Antibody recognition of a fission yeast FAD-binding protein

Target sequence: YGIFAAPILDVRVLTNPGAVKRTYNLCLDISKYPLLEGKDWKIGGSFGIMPPNSDAEVLHLAHLLKIPQHELYVTKVLRTNGGRWPTIWGEDKPRCLYTSLYHIFKWCSDFISKPPTKSLIRLLAEHTLNPVEKSVLLALSDFRQDESYCRICTQSCVTLPDILEAFPSCHPPVDHLISALPQLMPRWYSISNDPSLANKRLEMAFTVQEYHSPNGQSRTGICTGFLEDLALAFLKARHDGSLANKKFTVPMFRGVQQNPFAK

Starting antibody Fv: VH: EVQLVQSGAEVKKPGESLRISCKGSGYTFTGYYMHWVRQAPGQGLEWMGGISPNSGGTGYNQKFKGRVTISADKSISTAYLQWSSLKASDTAMYYCARSYDLGYEQSWFDPWGQGTLVTVSS VL: AIQLTQSPSSLSASVGDRVTITCSATQSLSYMHWYLQKPGQSPQLLIYLGSDRASGVPDRFSGSGSGTDFTLKISRVEAEDVGVYYCMQSYRYPWTFGQGTKVEIK

Computed backbone of the complex, before any changes:
Amino acid sequence: YGIFAAPILDVRVLTNPGAVKRTYNLCLDISKYPLLEGKDWKIGGSFGIMPPNSDAEVLHLAHLLKIPQHELYVTKVLRTNGGRWPTIWGEDKPRCLYTSLYHIFKWCSDFISKPPTKSLIRLLAEHTLNPVEKSVLLALSDFRQDESYCRICTQSCVTLPDILEAFPSCHPPVDHLISALPQLMPRWYSISNDPSLANKRLEMAFTVQEYHSPNGQSRTGICTGFLEDLALAFLKARHDGSLANKKFTVPMFRGVQQNPFAK
Amino acid sequence: EVQLVQSGAEVKKPGESLRISCKGSGYTFTGYYMHWVRQAPGQGLEWMGGISPNSGGTGYNQKFKGRVTISADKSISTAYLQWSSLKASDTAMYYCARSYDLGYEQSWFDPWGQGTLVTVSS
Amino acid sequence: AIQLTQSPSSLSASVGDRVTITCSATQSLSYMHWYLQKPGQSPQLLIYLGSDRASGVPDRFSGSGSGTDFTLKISRVEAEDVGVYYCMQSYRYPWTFGQGTKVEIK
Repeated sequence: YGIFAAPILDVRVLTNPGAVKRTYNLCLDISKYPLLEGKDWKIGGSFGIMPPNSDAEVLHLAHLLKIPQHELYVTKVLRTNGGRWPTIWGEDKPRCLYTSLYHIFKWCSDFISKPPTKSLIRLLAEHTLNPVEKSVLLALSDFRQDESYCRICTQSCVTLPDILEAFPSCHPPVDHLISALPQLMPRWYSISNDPSLANKRLEMAFTVQEYHSPNGQSRTGICTGFLEDLALAFLKARHDGSLANKKFTVPMFRGVQQNPFAK
Repeated sequence: EVQLVQSGAEVKKPGESLRISCKGSGYTFTGYYMHWVRQAPGQGLEWMGGISPNSGGTGYNQKFKGRVTISADKSISTAYLQWSSLKASDTAMYYCARSYDLGYEQSWFDPWGQGTLVTVSS
Repeated sequence: AIQLTQSPSSLSASVGDRVTITCSATQSLSYMHWYLQKPGQSPQLLIYLGSDRASGVPDRFSGSGSGTDFTLKISRVEAEDVGVYYCMQSYRYPWTFGQGTKVEIK
């Protein structure tokens, strides 16, 4: 299945007064979802959401990599599968993609939700001019010891942008960087209603995942943060009476899953 | 035309129970949160807690937890604030206020009830 | 809990004066909400979501700010603007108000 842009029909705030965590219910219009014969929506089934990185994070990364704004949006021809740009779902035939660095960072590369790998840090060290900065990056990537890497990168929730800020003499080639970055992966959610009984409407609930950066700033998970931003914008537009002038969609796809509780 | 109408002023003695009410009209009662805000004489505003009338879920400012109970009867569009045992320090003006259900940071009070003055004296 | 500190605590203005009230938060916020409590009345919404005026609020009232510092301005004060102004945050529970700014008209 391809990714479907499901319109948001309704948002309900599920968060009780005084709650520490924020929870929402989304109602999605799946009436135009392309179904394969014999595969329909089931209560208790799953579906995937493809969360993009925020524009703020993409523009910040581009700034740190010193990518000129005009070059960020230039359409390039990229070869997939067996080249530099494998597909998210393991597409096995090479094809040409007409895309930009913006689109790759927005939809394809995970530079936020996971700490950089030791191999990525070694690539960064190889392209770092300051000898002191280089030696620190080499120590972090050292396969003979994990203690510094675990403490600094994993336990402190360090991201690629955090490293690029801390090591200003690091100038990796962008195409090498993109090849080394993991792909953005879908996040999976359970269907909480029966869409066949609910006029092809899919309901789901989510709780915002919060964590803290190394300098103590609050950050949200990529998918639940993306969903919250949409939910807040929808609620504001409905309140302001501007809902008809705006389009709110969730990029999603159907999971194929038997109900494990068979009731 | 959205209105919150509160019950009348109360004069009570320490140790007595009290329930004051707030009736909403001109809107779908279960689509919004209802909150209680306290204003002690000559003092500022203090959020006490709130309720989702649809789910019955409540939350309290820790300062008032265990001192008051917030409830609602959605069949009559009415929220309640209740004490089991009043203290002289409970003398204050009490407002109900509706909040918009617009999520994180996007909540504010509109409208407010007219207030219920509660006087607790021996 | 997030503390909100208003400045000044009180002021006296003449009709036509410009009035500025500030609200400082102990944490960074996206939005501030503002209320006016006229003498003998319940509070009423003045500004929500930082800069949006409530229905019926004149355009002489404006809100601005971000981060930890927020401002309410009255461009030309009128006699009816007397009362206590409160800022409020809804970023984290418990929701909190500033201590209030009393505005008197000479």

The target sequence comes from the uncharacterized FAD-binding protein C1783.01 of Schizosaccharomyces pombe. The site combines a helical surface (Glu228, Leu232, Leu235, Lys236, His239), loop residues (Thr15 to Ala19, Arg22) and strand residues (Val13, Tyr24, Glu210, Ser218).

All structures and binding outcomes here are computed predictions, not measurements. Numbering is sequential along each chain. Antibody residues are labelled heavy-chain or light-chain, and the others belong to the target.

1. The first round combines heavy-chain Y33M, G59W and Y104K. Heavy-chain Tyr33 hydrogen-bonds to the Thr15 backbone and rests on Pro17, while heavy-chain Gly59 grazes Pro17 and Gly18. Heavy-chain Tyr104 lies against Arg22, Glu228 and Leu232, with a backbone hydrogen bond to Tyr24. The variant severely underperforms the start in silico and is dropped. No reliable pose emerges. Lost aromatic packing or crowding by tryptophan could be responsible.

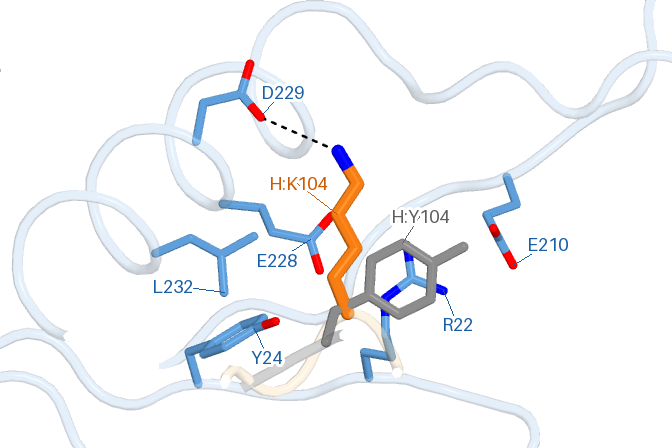
Heavy-chain Y104K near Arg22, Tyr24, Glu228 and Leu232, with the old side chain gray, the new one orange and target residues blue. Here and below, any dashes link polar atoms that lie close in one sampled model; the discussion ignores those that don't recur across predictions.

2. Heavy-chain G31E and S107N join light-chain Y91L, all at positions without steady target contact. The set is predicted to be harmless but no help, so the start remains the running best. The new side chains also stay clear of the target, which probably explains the indifference.

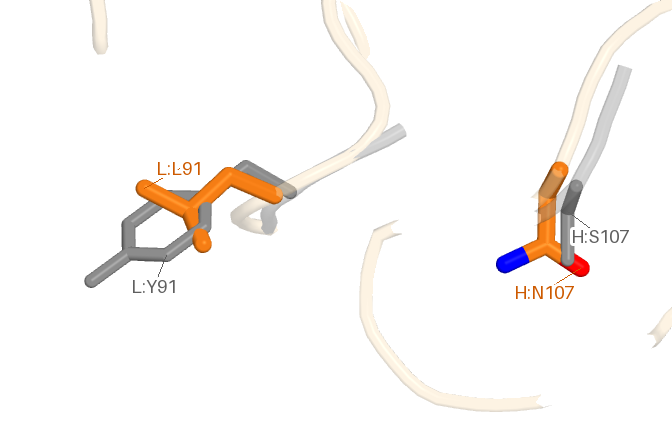
Light-chain Y91L and heavy-chain S107N, with no target residue close enough to draw.

3. This round makes heavy-chain G57T and Q106Y with light-chain Y48S. Heavy-chain Gly57 brushes Asn16 and Pro17, heavy-chain Gln106 packs against Leu232 and hydrogen-bonds to its backbone, and light-chain Tyr48 skims His239. The combination is predicted to be very harmful and is discarded. The complex cannot be placed with confidence. Tyrosine may fail to reproduce the glutamine's hydrogen bond, though no swap is isolated.

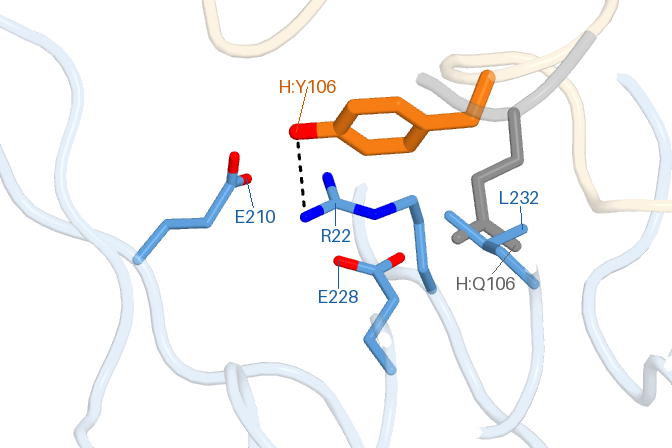
Heavy-chain Q106Y, with the old binder laid onto the new pose, near Arg22, Glu210, Glu228 and Leu232.

4. Heavy-chain G31E and Y100H accompany light-chain S90H. Of the old residues, only heavy-chain Tyr100 holds a steady contact, against His239. This design outperforms the start in silico and becomes the running best, with all three swaps carried forward. None of the new residues steadily touches the target, so the contacts leave the gain unexplained.

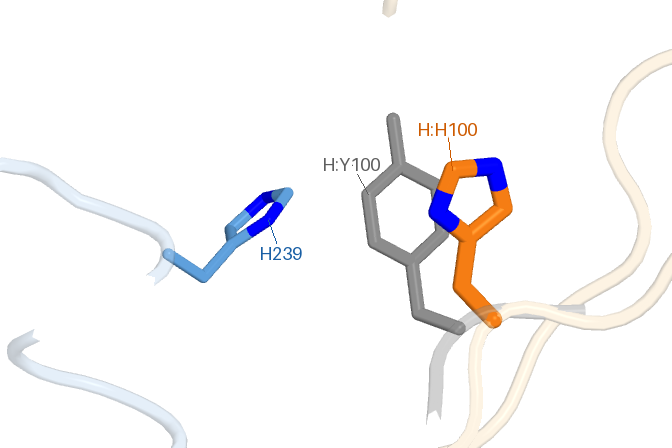
Heavy-chain Y100H beside His239.

5. Heavy-chain L102M and S107N are tried with the light-chain reversion H90S. Heavy-chain Leu102 sits on Leu235 and His239, while the other two lack steady contacts. The variant underperforms the running best in silico and is set aside. Methionine keeps both partners and adds Lys236, but heavy-chain His35 loses its packing on Pro17. Branched leucine may suit the helix better than flexible methionine, although the accompanying swaps cloud that reading.

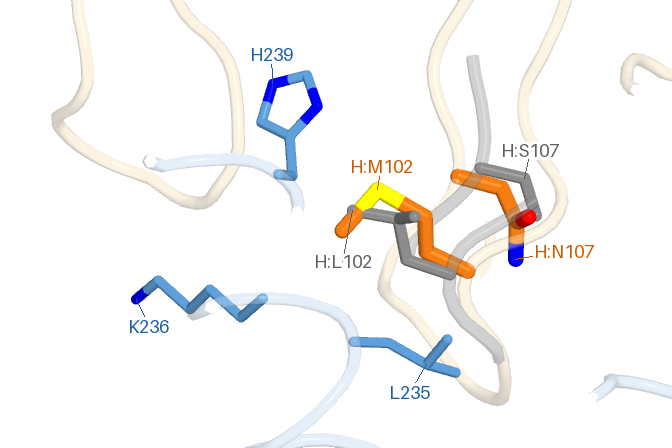
Heavy-chain L102M and S107N, with Leu235, Lys236 and His239.

6. Next come heavy-chain D101N, Y104R and S107N with light-chain R92Q. Heavy-chain Asp101 grazes Val13, heavy-chain Tyr104 holds its original contacts, and light-chain Arg92 forms a salt bridge with Glu210 near the like-charged Arg22. The result is a tie in silico, and nothing is kept. Heavy-chain Arg104 preserves the packing and backbone bond and gains a salt bridge to Glu228, though it lies close to Arg22. Heavy-chain Asn101 packs against Val13 and heavy-chain Ser55 bonds to Asn16, but the Glu210 bridge and the heavy-chain His35 contact disappear. Gains and losses may cancel.

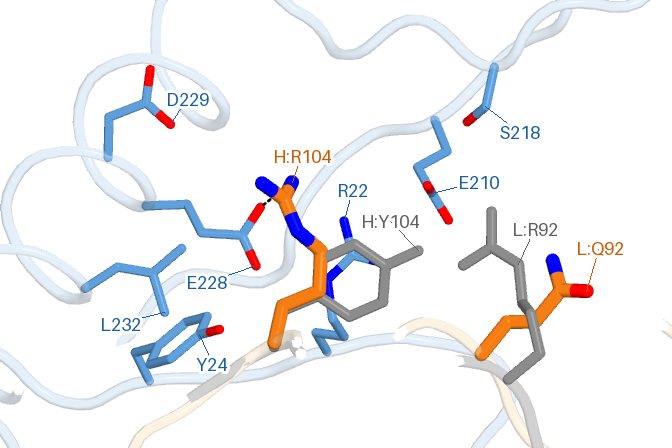
Heavy-chain Y104R and light-chain R92Q among Arg22, Glu210, Glu228 and Leu232.

7. Heavy-chain H100Y and Y104R are paired with light-chain Q27R and R92Q. Heavy-chain His100 and light-chain Gln27 have no steady partners, whereas the other two residues both lie near Arg22. Predicted to be harmful, the set is rejected. The restored tyrosine meets His239, light-chain Arg27 brushes Ser218, and the Glu228 bridge again replaces the Glu210 bridge. However, neither heavy-chain Arg104 nor heavy-chain Gln106 packs against Leu232, and uncovering that hydrophobic side chain is a plausible cost.

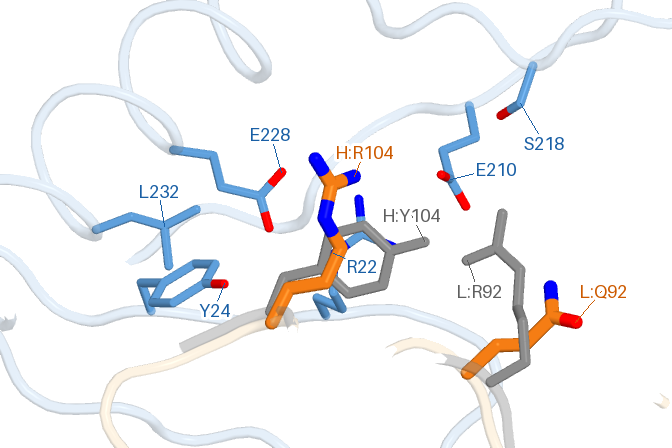
Heavy-chain Y104R and light-chain R92Q, with Arg22, Glu210, Ser218, Glu228 and Leu232.

8. Heavy-chain D101N and Y104R return with light-chain S28W and R92Q. Light-chain Ser28 has no steady contact, and the others begin as in round 6. The variant roughly matches the running best in silico and is not adopted. The tryptophan finds no partner, while the Val13 packing and the exchange of salt bridges recur. Light-chain Tyr91 gains a hydrogen bond to Glu210 and heavy-chain His35 leaves Pro17, again suggesting an even trade.

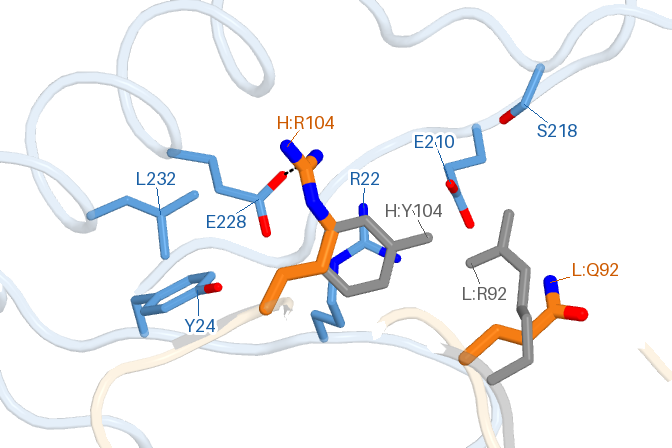
Heavy-chain Y104R and light-chain R92Q near Arg22, Tyr24, Glu210 and Glu228.

9. Heavy-chain Q62Y, D101N and Y104R are combined with light-chain Q27R. Neither glutamine steadily contacts the target, the aspartate grazes Val13, and the tyrosine spans Arg22, Glu228 and Leu232. Together the swaps are predicted to be helpful, and all four enter the running best. Heavy-chain Arg104 keeps the tyrosine's contacts and bridges to Glu228, this time with light-chain Arg92 still present for Glu210. Heavy-chain Asn101 skims Val13 and Thr15, light-chain Arg27 skims Ser218, and heavy-chain Tyr62 stays free. Pairing both glutamates may help, but the credit cannot be divided.

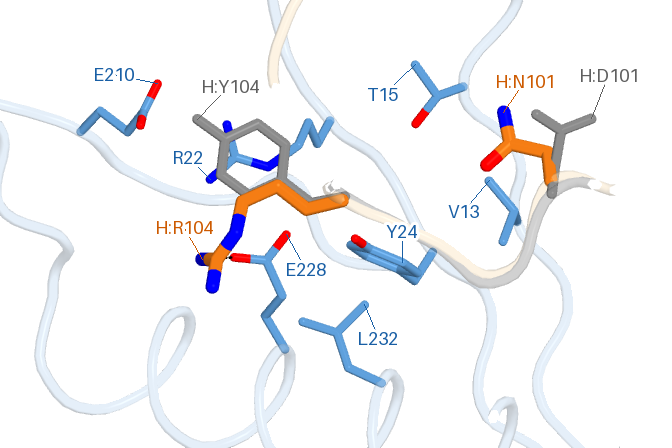
Heavy-chain Y104R and D101N, with Val13, Thr15, Arg22, Glu228 and Leu232.

10. Heavy-chain G103I alters a glycine that lightly touches Val13, Tyr24, Leu232 and Leu235. In silico the swap underperforms by a wide margin, and glycine stays. No dependable pose is found. Although the neighbours are hydrophobic, there is probably no room for isoleucine, or the loop needs a backbone shape that glycine adopts more easily.

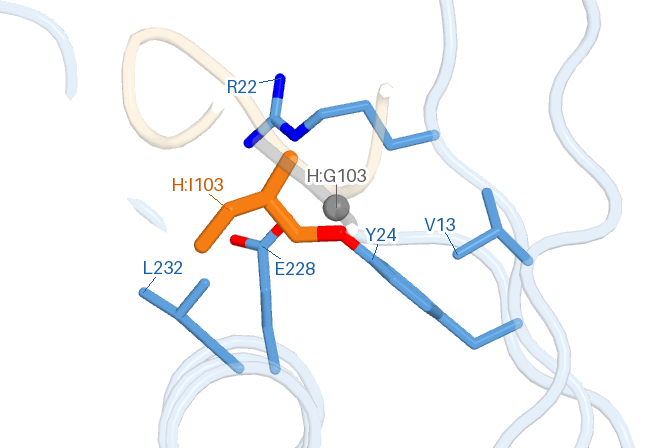
Heavy-chain G103I amid Val13, Arg22, Tyr24, Glu228 and Leu232.

11. Light-chain H90S, now alone, removes a histidine with no steady target contact. It slightly outperforms the running best in silico and is carried forward. Serine makes no steady contact either, so the small benefit may be indirect.

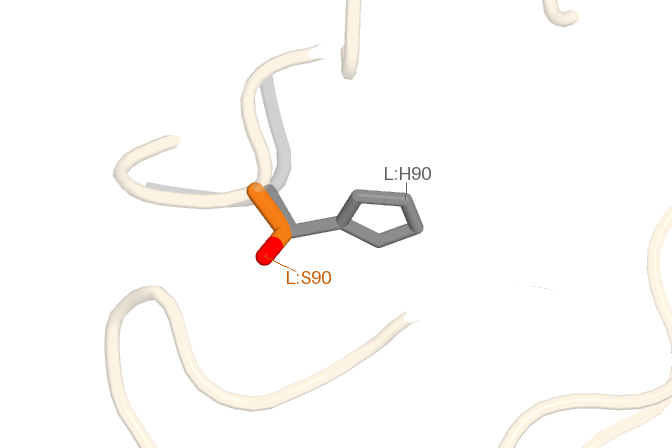
Light-chain H90S, with no target residue within drawing range.

12. Heavy-chain S99A takes the hydroxyl from a serine without a steady target partner. The swap is predicted to be harmless, and the running best stands. Alanine stays off the target, but contacts shift elsewhere, perhaps offsetting one another. Packing is gained at Thr15, Pro17 and Lys236, while a backbone bond to Pro17 and some packing at Val13 and His239 are lost.

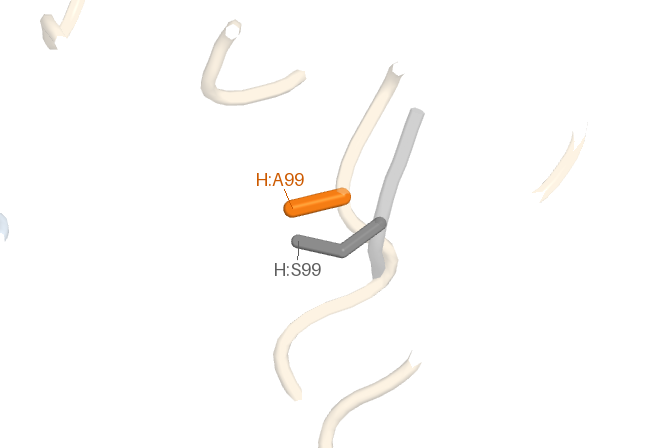
Heavy-chain S99A, with no target residue near enough to show.

13. Heavy-chain S107N joins light-chain S30K and R92Q. Only light-chain Arg92 engages the target, bridging to Glu210 beside Arg22. Performance in silico is about level, and the swaps are not retained. None of the new residues makes steady contact. Relief of repulsion from Arg22 may repay the lost bridge, which cautions against attributing round 9 to the paired bridges alone.

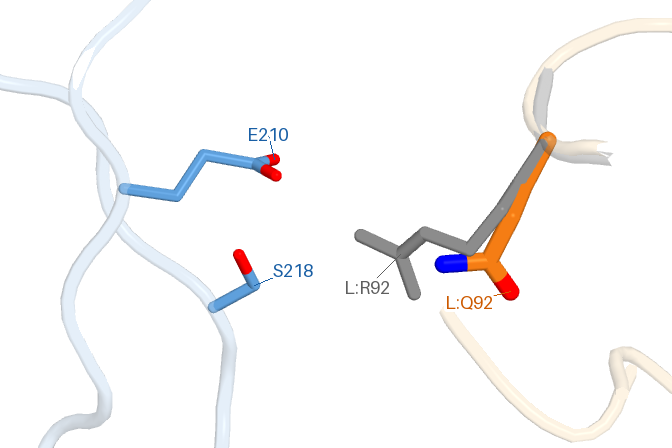
Light-chain R92Q with Glu210 and Ser218.

14. Heavy-chain W108T and light-chain Y48N replace two aromatics at His239, where the tryptophan packs and the tyrosine makes glancing contact. The pair is predicted to be harmful and is dropped. Neither smaller residue holds a target contact, and heavy-chain Leu102 loses Leu235. One or both rings probably help seat the antibody on the helix.

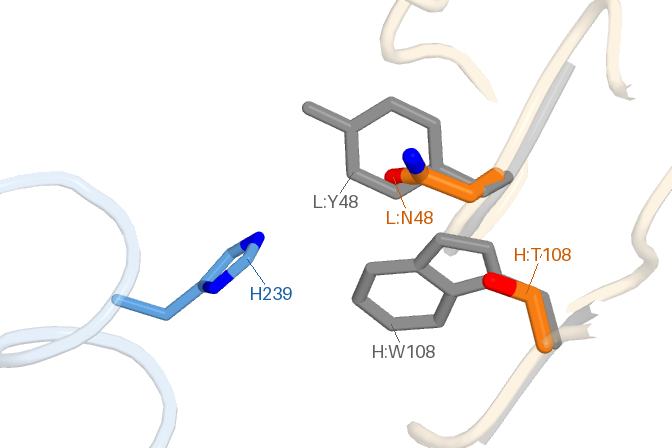
Heavy-chain W108T and light-chain Y48N beside His239.

The best design overall is that of round 11: VH: EVQLVQSGAEVKKPGESLRISCKGSGYTFTEYYMHWVRQAPGQGLEWMGGISPNSGGTGYNYKFKGRVTISADKSISTAYLQWSSLKASDTAMYYCARSHNLGREQSWFDPWGQGTLVTVSS VL: AIQLTQSPSSLSASVGDRVTITCSATRSLSYMHWYLQKPGQSPQLLIYLGSDRASGVPDRFSGSGSGTDFTLKISRVEAEDVGVYYCMQSYRYPWTFGQGTKVEIK

It carries heavy-chain G31E, Q62Y, Y100H, D101N and Y104R with light-chain Q27R. It far outperforms the start in silico, with a moderately confident predicted interface.

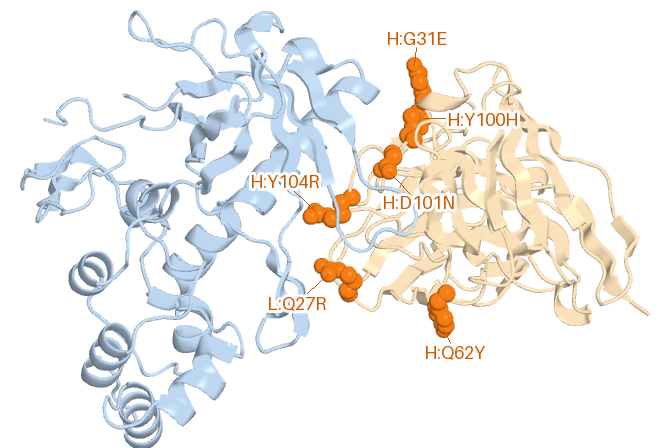
The final complex, with the target pale blue, the antibody pale orange and side chains that differ from the start as orange spheres.

The predictions favor an interface centred on the third heavy-chain binding loop. On the helix, they favor heavy-chain Leu102 against Leu235 and His239, the rings of heavy-chain His100 and Trp108 at His239, and the amide of heavy-chain Gln106 at the Leu232 backbone. Heavy-chain position 104 suits a large side chain that covers Leu232, with arginine also pairing with Glu228. Heavy-chain Tyr33 and Gly59 and light-chain Tyr93 hold the loop around Pro17, and light-chain Leu49 meets Lys236, whereas the light-chain Arg92 bridge appears dispensable. Most of these preferences rest on grouped swaps or on contacts alone. The clearest predicted warning is against bulk at heavy-chain Gly103, followed by enlarging the glycines near Pro17 or stripping the aromatic cover from His239.